Side chains at a nanobody interface with CusR

The surface covered by this nanobody ran along an exposed strand of the target, across neighboring helices and onto the loops beyond. The target was CusR, a DNA-binding transcriptional activator from Pseudomonadota, possibly represented by just one domain. All structures and binding effects here were model predictions, and experiments might show otherwise.

Target sequence: MTRGATRITLTSKEFTLLEFFLRHQGEVLPRSLIASQVWDMNFDSDTNAIDVAVKRLRAKIDNDFEPKLIQTVRGVGYMLEVPDGR

Starting nanobody: QVQLVESGGGLVQAGGSLRLSCAASGFIFDIIVARWYRQAPGKEREWVAAIFARSDKTYYADSVKGRFTISRDNAKNTVYLQMNSLKPEDTAVYYCNVFALGGDLTVFYYWGQGTQVTVSA

Predicted complex (target, then binder):
């Protein structure tokens, strides 16, 4: 455990994604909903961009911290939530 | 530099109550989520409770549900853990942890130094 403060800088897209997760805390967000709400409605059919963006956000706010805030809902999408038992 | 400082720990008899506080010294931050963790001697640190600041939704480990309440007071820049019906197994060092929004696309992640809670039989 690291005592003290850690400063984390996000890109504009990462910040927008985090804000969307925060607005919908505890809701399972399908990839298509994330795409339409975070990517300006001109999202192409390649949903890999969502997974890449979530991976980048996790690398900054989750991978080195506990508990993890961004949860994968297999086959559906993502959710910002406190994991059960953690 | 911002520091989280826990207080309110101490020695209490089983069945008693304590209120822990976690205050950010210096600056007021837009808290995203605040959490309490605890670590008993010889055990791994365990999560106890969380509060999401924007929704005010609260979450608890099964071992403390119904006995502990997490809350916050933005005016005082303080997060609380009210601990009721304390048991000897609640004996641990309690730590607070905060994610907060800063300006300019910044997130801050803070750990406190811990406060001792000892519950005698």
């Amino acid at each position: 455990m690291t005592r003290g403060a850690t400063r984390i800088t996000l890109t504009s897209k990462e910040f927008t994604l985090l804000e969307f997760f925060l607005r919908h805390q505890g809701e399972v967000l399908p990839r298509s909903l994330i795409a339409s709400q975070v990517w300006d409605m001109n999202f192409d059919s390649d949903t890999n961009a969502i997974d890449v963006a979530v991976k980048r956000l996790r690398a900054k706010i989750d991978n080195d911290f506990e508990p993890k805030l961004i949860q994968t809902v297999r086959g559906v999408g993502y959710m910002l939530e406190v994991p059960d038992g953690r | 530099q911002v520091q989280l400082v826990e207080s309110g720990g101490g020695l209490v008899q089983a069945g008693g109550s304590l209120r822990l506080s976690c205050a950010a010294s210096g600056f007021i931050f837009d808290i995203i989520v605040a959490r309490w963790y605890r670590q008993a001697p010889g055990k791994e640190r365990e999560w106890v409770a969380a509060i999401f600041a924007r929704s005010d939704k609260t979450y608890y480990a099964d071992s403390v549900k119904g006995r502990f309440t997490i809350s916050r007071d933005n005016a005082k820049n303080t997060v609380y853990l009210q601990m009721n019906s304390l048991k000897p197994e609640d004996t641990a060092v309690y730590y607070c942890n905060v994610f907060a929004l800063g300006g300019d696309l910044t997130v801050f992640y803070y750990w406190g130094q811990g406060t001792q809670v000892t519950v005698s039989a």

Numbering ran sequentially along each chain, without an antibody scheme. Every swap was made in the binder, on the running best, which was initially the starting design.

The first variant was Val33→Gly + Arg35→Ser, in CDR1. Val33 had grazed target Leu69, while Arg35 had hydrogen-bonded to the backbone of target Glu66 and Pro67. The predicted bottom line was poorer binding. Gly33 made no lasting contact and Ser35 only brushed Pro67, probably too short to reach the loop's backbone.

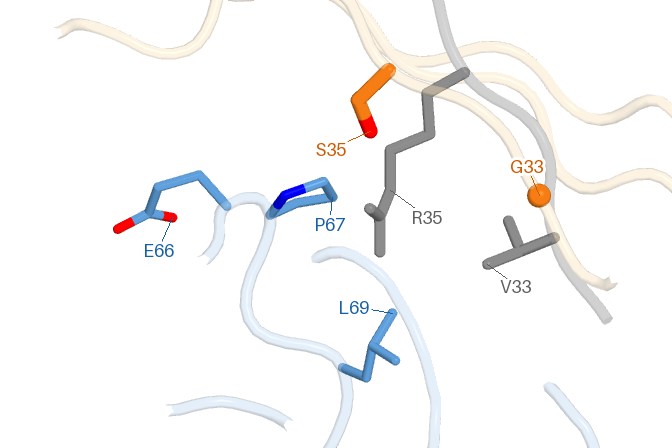
Arg35→Ser and Val33→Gly near target Glu66, Pro67 and Leu69, with old side chains gray, new ones orange and target residues blue. Each close-up shows one of several predicted models, with close polar atoms joined by dashes; the text counts only contacts that most of the models share.

Ile32→Leu + Tyr110→Met changed a CDR1 residue resting on target Leu22 and a CDR3 residue resting on target Ala5. With these applied, modelled binding was roughly maintained, and the starting design stayed. Both contacts survived, suggesting that other nonpolar side chains could serve.

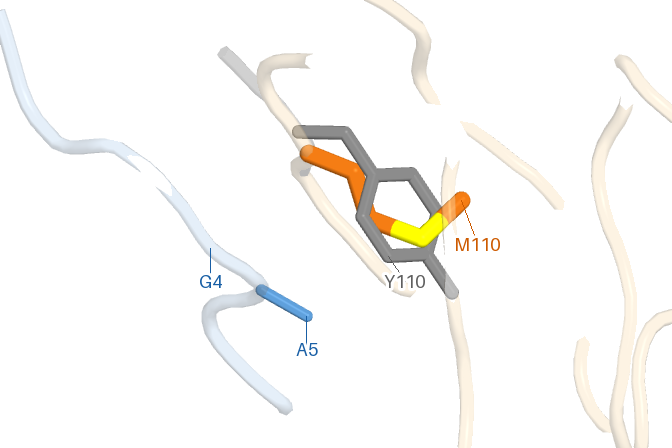
Tyr110→Met beside target Gly4 and Ala5.

Ile32→Ser + Tyr109→Ser revisited the Leu22 contact and removed a CDR3 ring that lay on target Phe65 and hydrogen-bonded to Glu66. The computed outlook was neutral. Ser32 still met Leu22, and Ser109 kept the backbone bond to target Thr6. Binder Arg35 and Trp111 moved against Phe65, perhaps compensating for the ring.

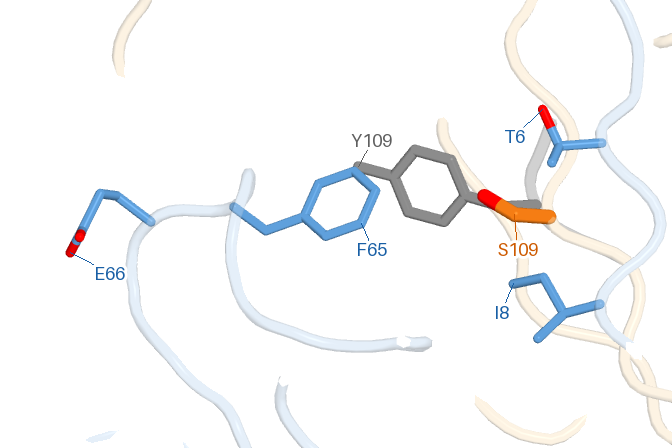
Tyr109→Ser with target Thr6, Ile8, Phe65 and Glu66.

Thr106→Ile + Tyr110→Asp altered CDR3 residues lying against target Arg7 and Ala5. The pair was predicted to be highly unfavorable, and no reliable complex emerged. A charge beside nonpolar Ala5 may have been costly, but neither swap was tested alone.

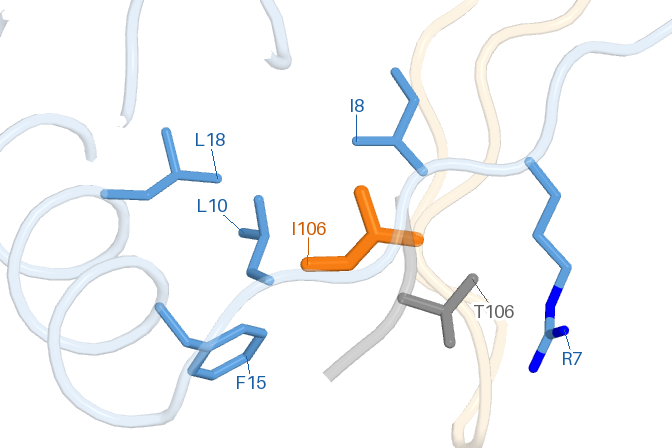
Thr106→Ile, overlaid on the earlier design's pose, near target Arg7, Ile8 and Leu10.

Arg35→Ile + Phe52→Arg replaced the arginine bonded to the target's Glu66 loop and a CDR2 ring covering target Gln25, Leu69, Leu80, Glu81 and Val82. The modelled interaction lost much strength against the running best, with no dependable pose. Isoleucine cannot donate side-chain hydrogen bonds, and arginine brought charge to a largely oily patch; either could have mattered.

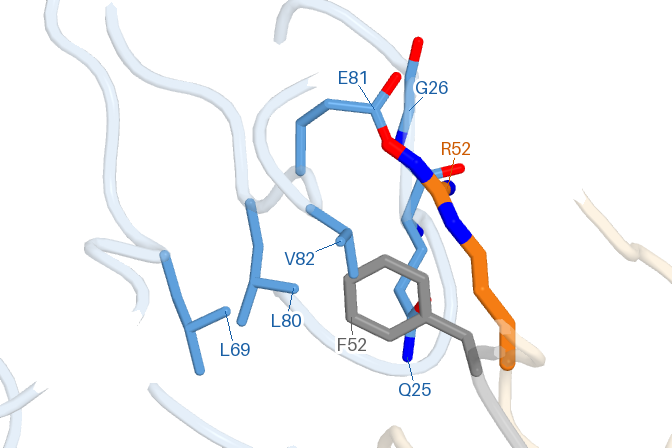
Phe52→Arg among target Gln25, Leu69, Leu80, Glu81 and Val82.

Phe99→Tyr + Phe108→Tyr added hydroxyls to CDR3 rings, the former touching target Ile61, Phe65 and Leu69, the latter Arg7. Predicted binding came out essentially unaffected. Tyr108 stayed on Arg7, while Tyr99 left Phe65 and Leu69 but hydrogen-bonded to the backbone of Ile61, plausibly an even trade.

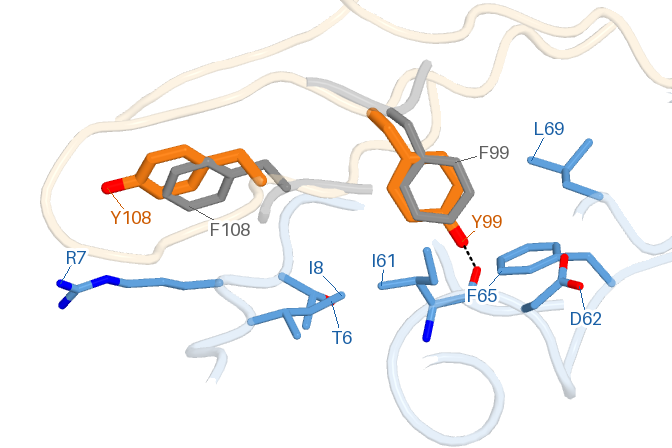
Phe99→Tyr and Phe108→Tyr with target Arg7, Ile61, Phe65 and Leu69.

Phe99→Lys + Phe108→Tyr changed the same rings, over the target's Ile61 patch and Arg7. With these swaps, expected binding was sharply reduced, and the binder found no convincing placement. Only position 99 differed from the preceding variant, implicating lysine, whose charge presumably suited those hydrophobic neighbors badly.

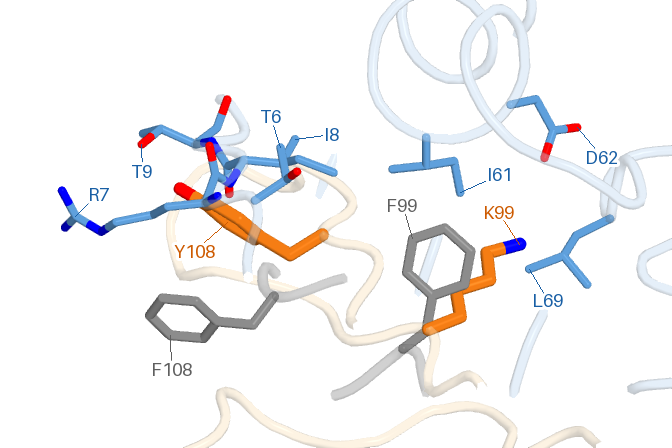
Phe99→Lys and Phe108→Tyr, overlaid on the earlier design's pose, near target Arg7, Ile61 and Leu69.

Phe52→Leu + Gly103→Pro replaced the ring spanning target Gln25 and Val82, plus a CDR3 glycine without a stable partner. The computed outlook was positive, and this became the running best. Leu52 lay against Gln25 and Pro103 stayed clear of the target, while binder framework residues Tyr37 and Trp47 gained packing on the Glu66 loop. A smaller side chain may have improved the seating, or proline may have stiffened CDR3.

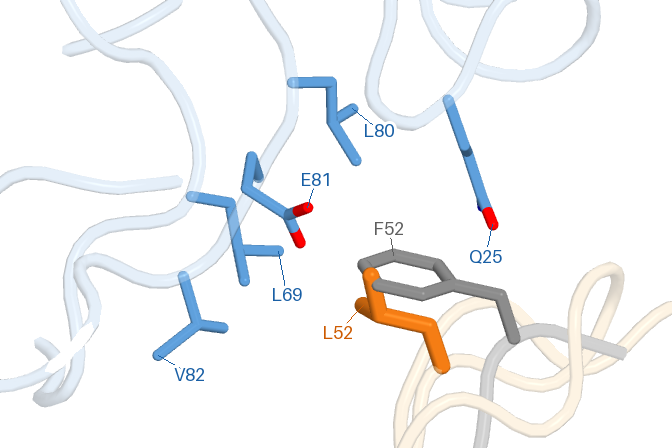
Phe52→Leu with target Gln25, Leu69, Leu80, Glu81 and Val82.

Ile32→Met + Phe99→Gly changed the residues touching target Leu22 and, at position 99, Ile61 and Phe65. This was strongly unfavorable for predicted binding, leaving no trustworthy pose. Since position 32 had accepted leucine and serine, losing the ring at 99 was the likelier cause.

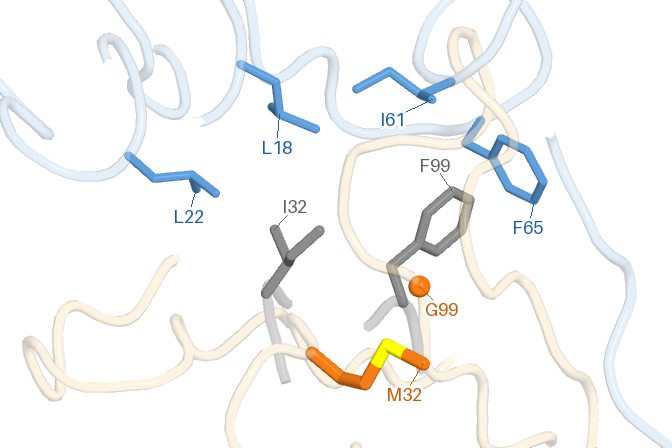
Ile32→Met and Phe99→Gly, overlaid on the earlier design's pose, near target Leu18, Leu22, Ile61 and Phe65.

Tyr59→Phe + Tyr110→Gly removed a CDR2 hydroxyl bonded to target Glu81 and the ring covering target Ala5. The variant's computed interaction was weaker than that of the running best. Phe59 lay on target Val82 and Asp84 without that bond, and Gly110 merely skimmed Gly4 and Ala5. Uncovering the strand may have contributed, though the effects were not separated.

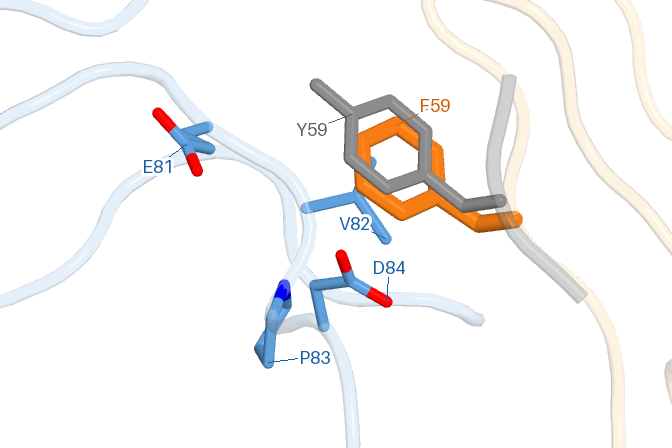
Tyr59→Phe beside target Glu81, Val82, Pro83 and Asp84.

Asp104→Gly + Tyr109→Phe, both in CDR3, changed an aspartate with no regular partner and a ring then lying on target Thr6, Ile8 and Phe65. The prediction was improved binding, and both swaps were carried forward. Gly104 brushed target Phe15, and Phe109 kept its backbone bond while packing against Ile8, Phe65 and now Ile61. Shedding polar groups near hydrophobic surfaces probably helped, although the credit could not be divided.

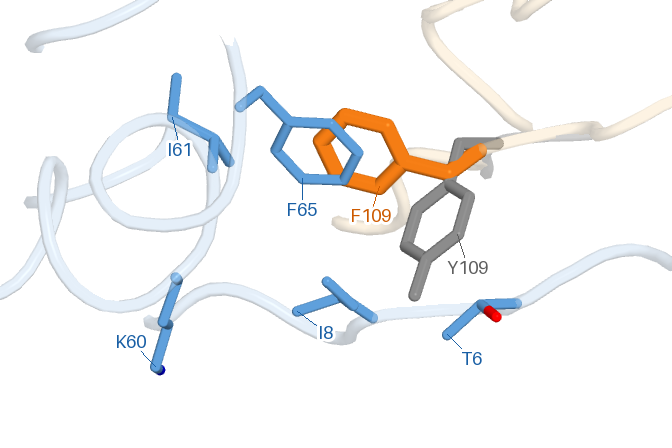
Tyr109→Phe among target Thr6, Ile8, Ile61 and Phe65.

Leu52→Lys + Arg54→Val replaced CDR2 residues, the leucine touching target Gln25 and Val82, the arginine bonded to the backbone of target Leu22. With these applied, modelled binding fell steeply and no credible arrangement remained. As with arginine earlier, charge at 52 was suspect, but valine also could not supply Arg54's hydrogen bond.

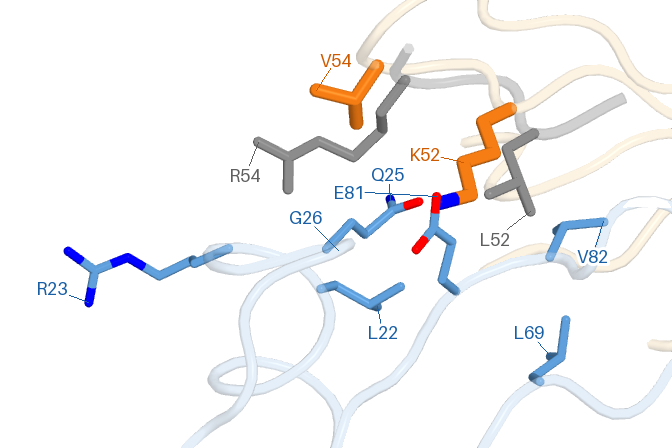
Leu52→Lys and Arg54→Val near target Leu22, Gln25 and Val82.

Tyr59→Leu + Phe108→Leu exchanged a ring contacting target Glu81 and Val82 and another contacting Arg7. The predicted outlook was about neutral, so the running best stayed. Leu108 still met Arg7, and Leu59 lay on target Val82 and Pro83. The Glu81 bond thus seemed dispensable, pointing back toward Gly110 in the earlier loss.

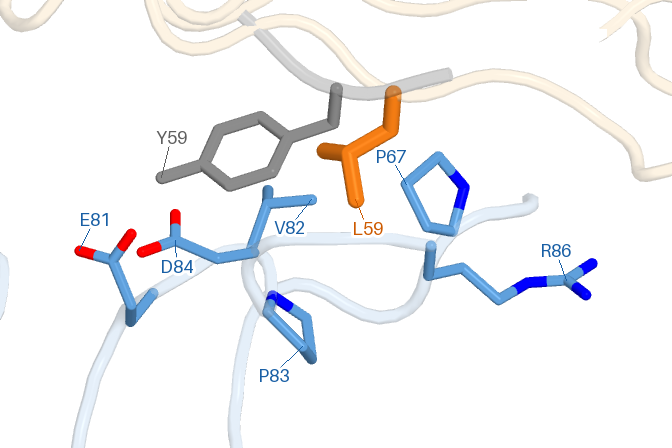
Tyr59→Leu beside target Glu81, Val82 and Pro83.

Arg35→Gln + Leu105→Val shortened the arginine gripping target Phe65, Glu66 and Pro67, and a CDR3 leucine on target Ser12 and Phe15. The combination was computed to be very unfavorable. Val105 retained Phe15 and its backbone bond to target Leu10, but Gln35 scarcely reached Pro67. The missing loop hydrogen bonds offered the likelier explanation.

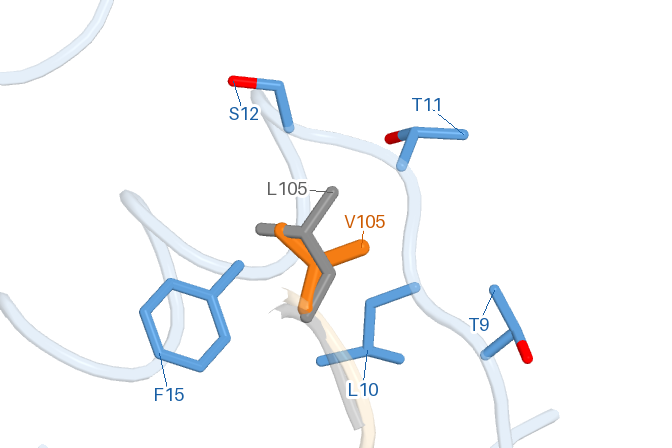
Leu105→Val near target Leu10, Ser12 and Phe15.

Ser55→Gln + Lys57→Arg lengthened CDR2 residues that had made a hydrogen bond to target Gln25 and a salt bridge to target Glu81. The predicted interaction fell far below the running best. Both links vanished, as did binder Arg35's bond to Glu66. Keeping polarity and charge was apparently insufficient when the geometry changed.

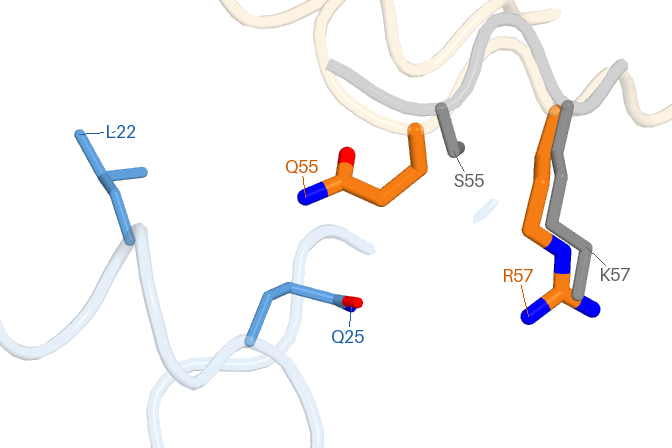
Lys57→Arg and Ser55→Gln near target Leu22 and Gln25, with the old binder overlaid on the new pose.

Arg35→Trp + Tyr59→Leu again changed the partners of the target's Glu66–Pro67 backbone and of Glu81 and Val82. The modelled bottom line was much poorer binding. Leu59 kept Val82, while Trp35 bonded to Glu66 but lost the Pro67 hydrogen bond and the Phe65 contact. Leu59 had been tolerated before, so tryptophan was probably responsible, lacking arginine's flexibility and multiple donors.

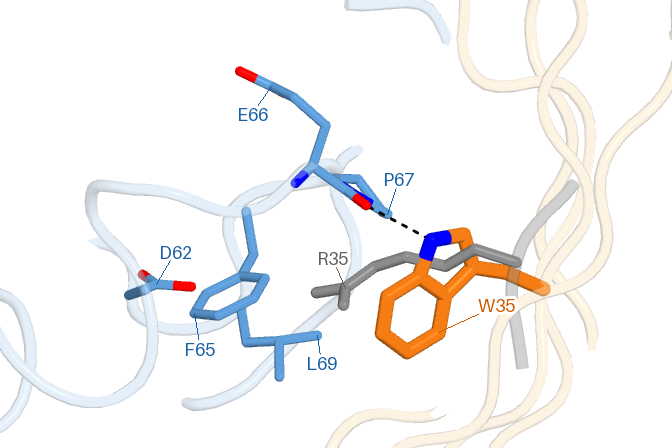
Arg35→Trp with target Phe65, Glu66 and Pro67.

Leu52→Ile + Ser55→Leu altered the leucine between target Gln25 and Val82 and the serine bonded to Gln25. With these applied, expected binding was reduced. Ile52 kept only Val82, and Leu55 touched Gln25 without a hydrogen bond. Losing that bond or branching nearer the backbone at 52 could each have hurt.

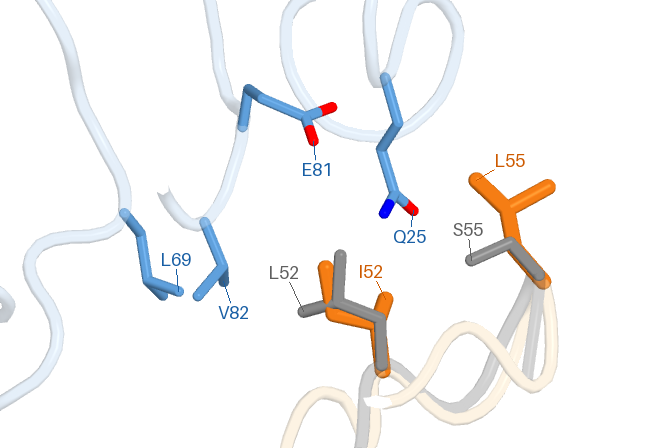
Leu52→Ile and Ser55→Leu near target Gln25 and Val82.

Leu105→Ile + Phe109→Leu changed the CDR3 residues on target Ser12 and Phe15 and on Ile8, Ile61 and Phe65. The computed outlook was negative. Backbone pairing survived, but Ile105 traded Ser12 for target Thr9, and Leu109 lost Ile8 and Ile61. Thinner packing was a plausible cause, though serine had been tolerated at 109 in an earlier background, so size alone did not explain it.

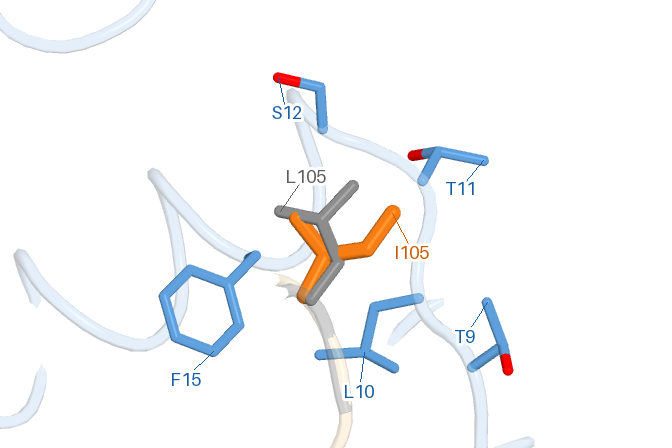
Leu105→Ile near target Thr9, Leu10, Ser12 and Phe15.

The best design overall carried Phe52→Leu + Gly103→Pro + Asp104→Gly + Tyr109→Phe. It was predicted to bind far better than the start, with a confidently modelled interface.

Final nanobody: QVQLVESGGGLVQAGGSLRLSCAASGFIFDIIVARWYRQAPGKEREWVAAILARSDKTYYADSVKGRFTISRDNAKNTVYLQMNSLKPEDTAVYYCNVFALGPGLTVFFYWGQGTQVTVSA

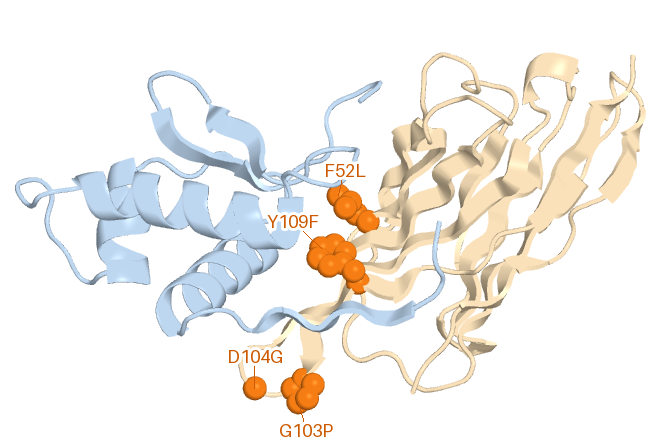
The whole final complex, with the target pale blue, the binder pale orange and side chains differing from the start as orange spheres.

The predictions favored a binder whose CDR3 paired as a strand, with the backbones of positions 105, 107, 109 and neighboring 111 bonded to target Leu10, Ile8, Thr6 and Gly4. They favored an aromatic ring at binder position 99 against target Ile61, phenylalanine at 109 and leucine at 105 on target Phe15. Arginine at binder position 35 appeared best suited to the target's Glu66–Pro67 backbone, since every variant replacing it fared worse. In CDR2, they favored Leu52, a small polar Ser55 for target Gln25 and Lys57 for target Glu81.

Binder positions 32, 59 and 108 were more forgiving, and 110 accepted tyrosine or methionine. With the caution that swaps came in pairs, the predictions argued against positive charge at 52 or 99, glycine at 99 or 110, aspartate at 110, larger side chains at 55 and branching close to the backbone at 105.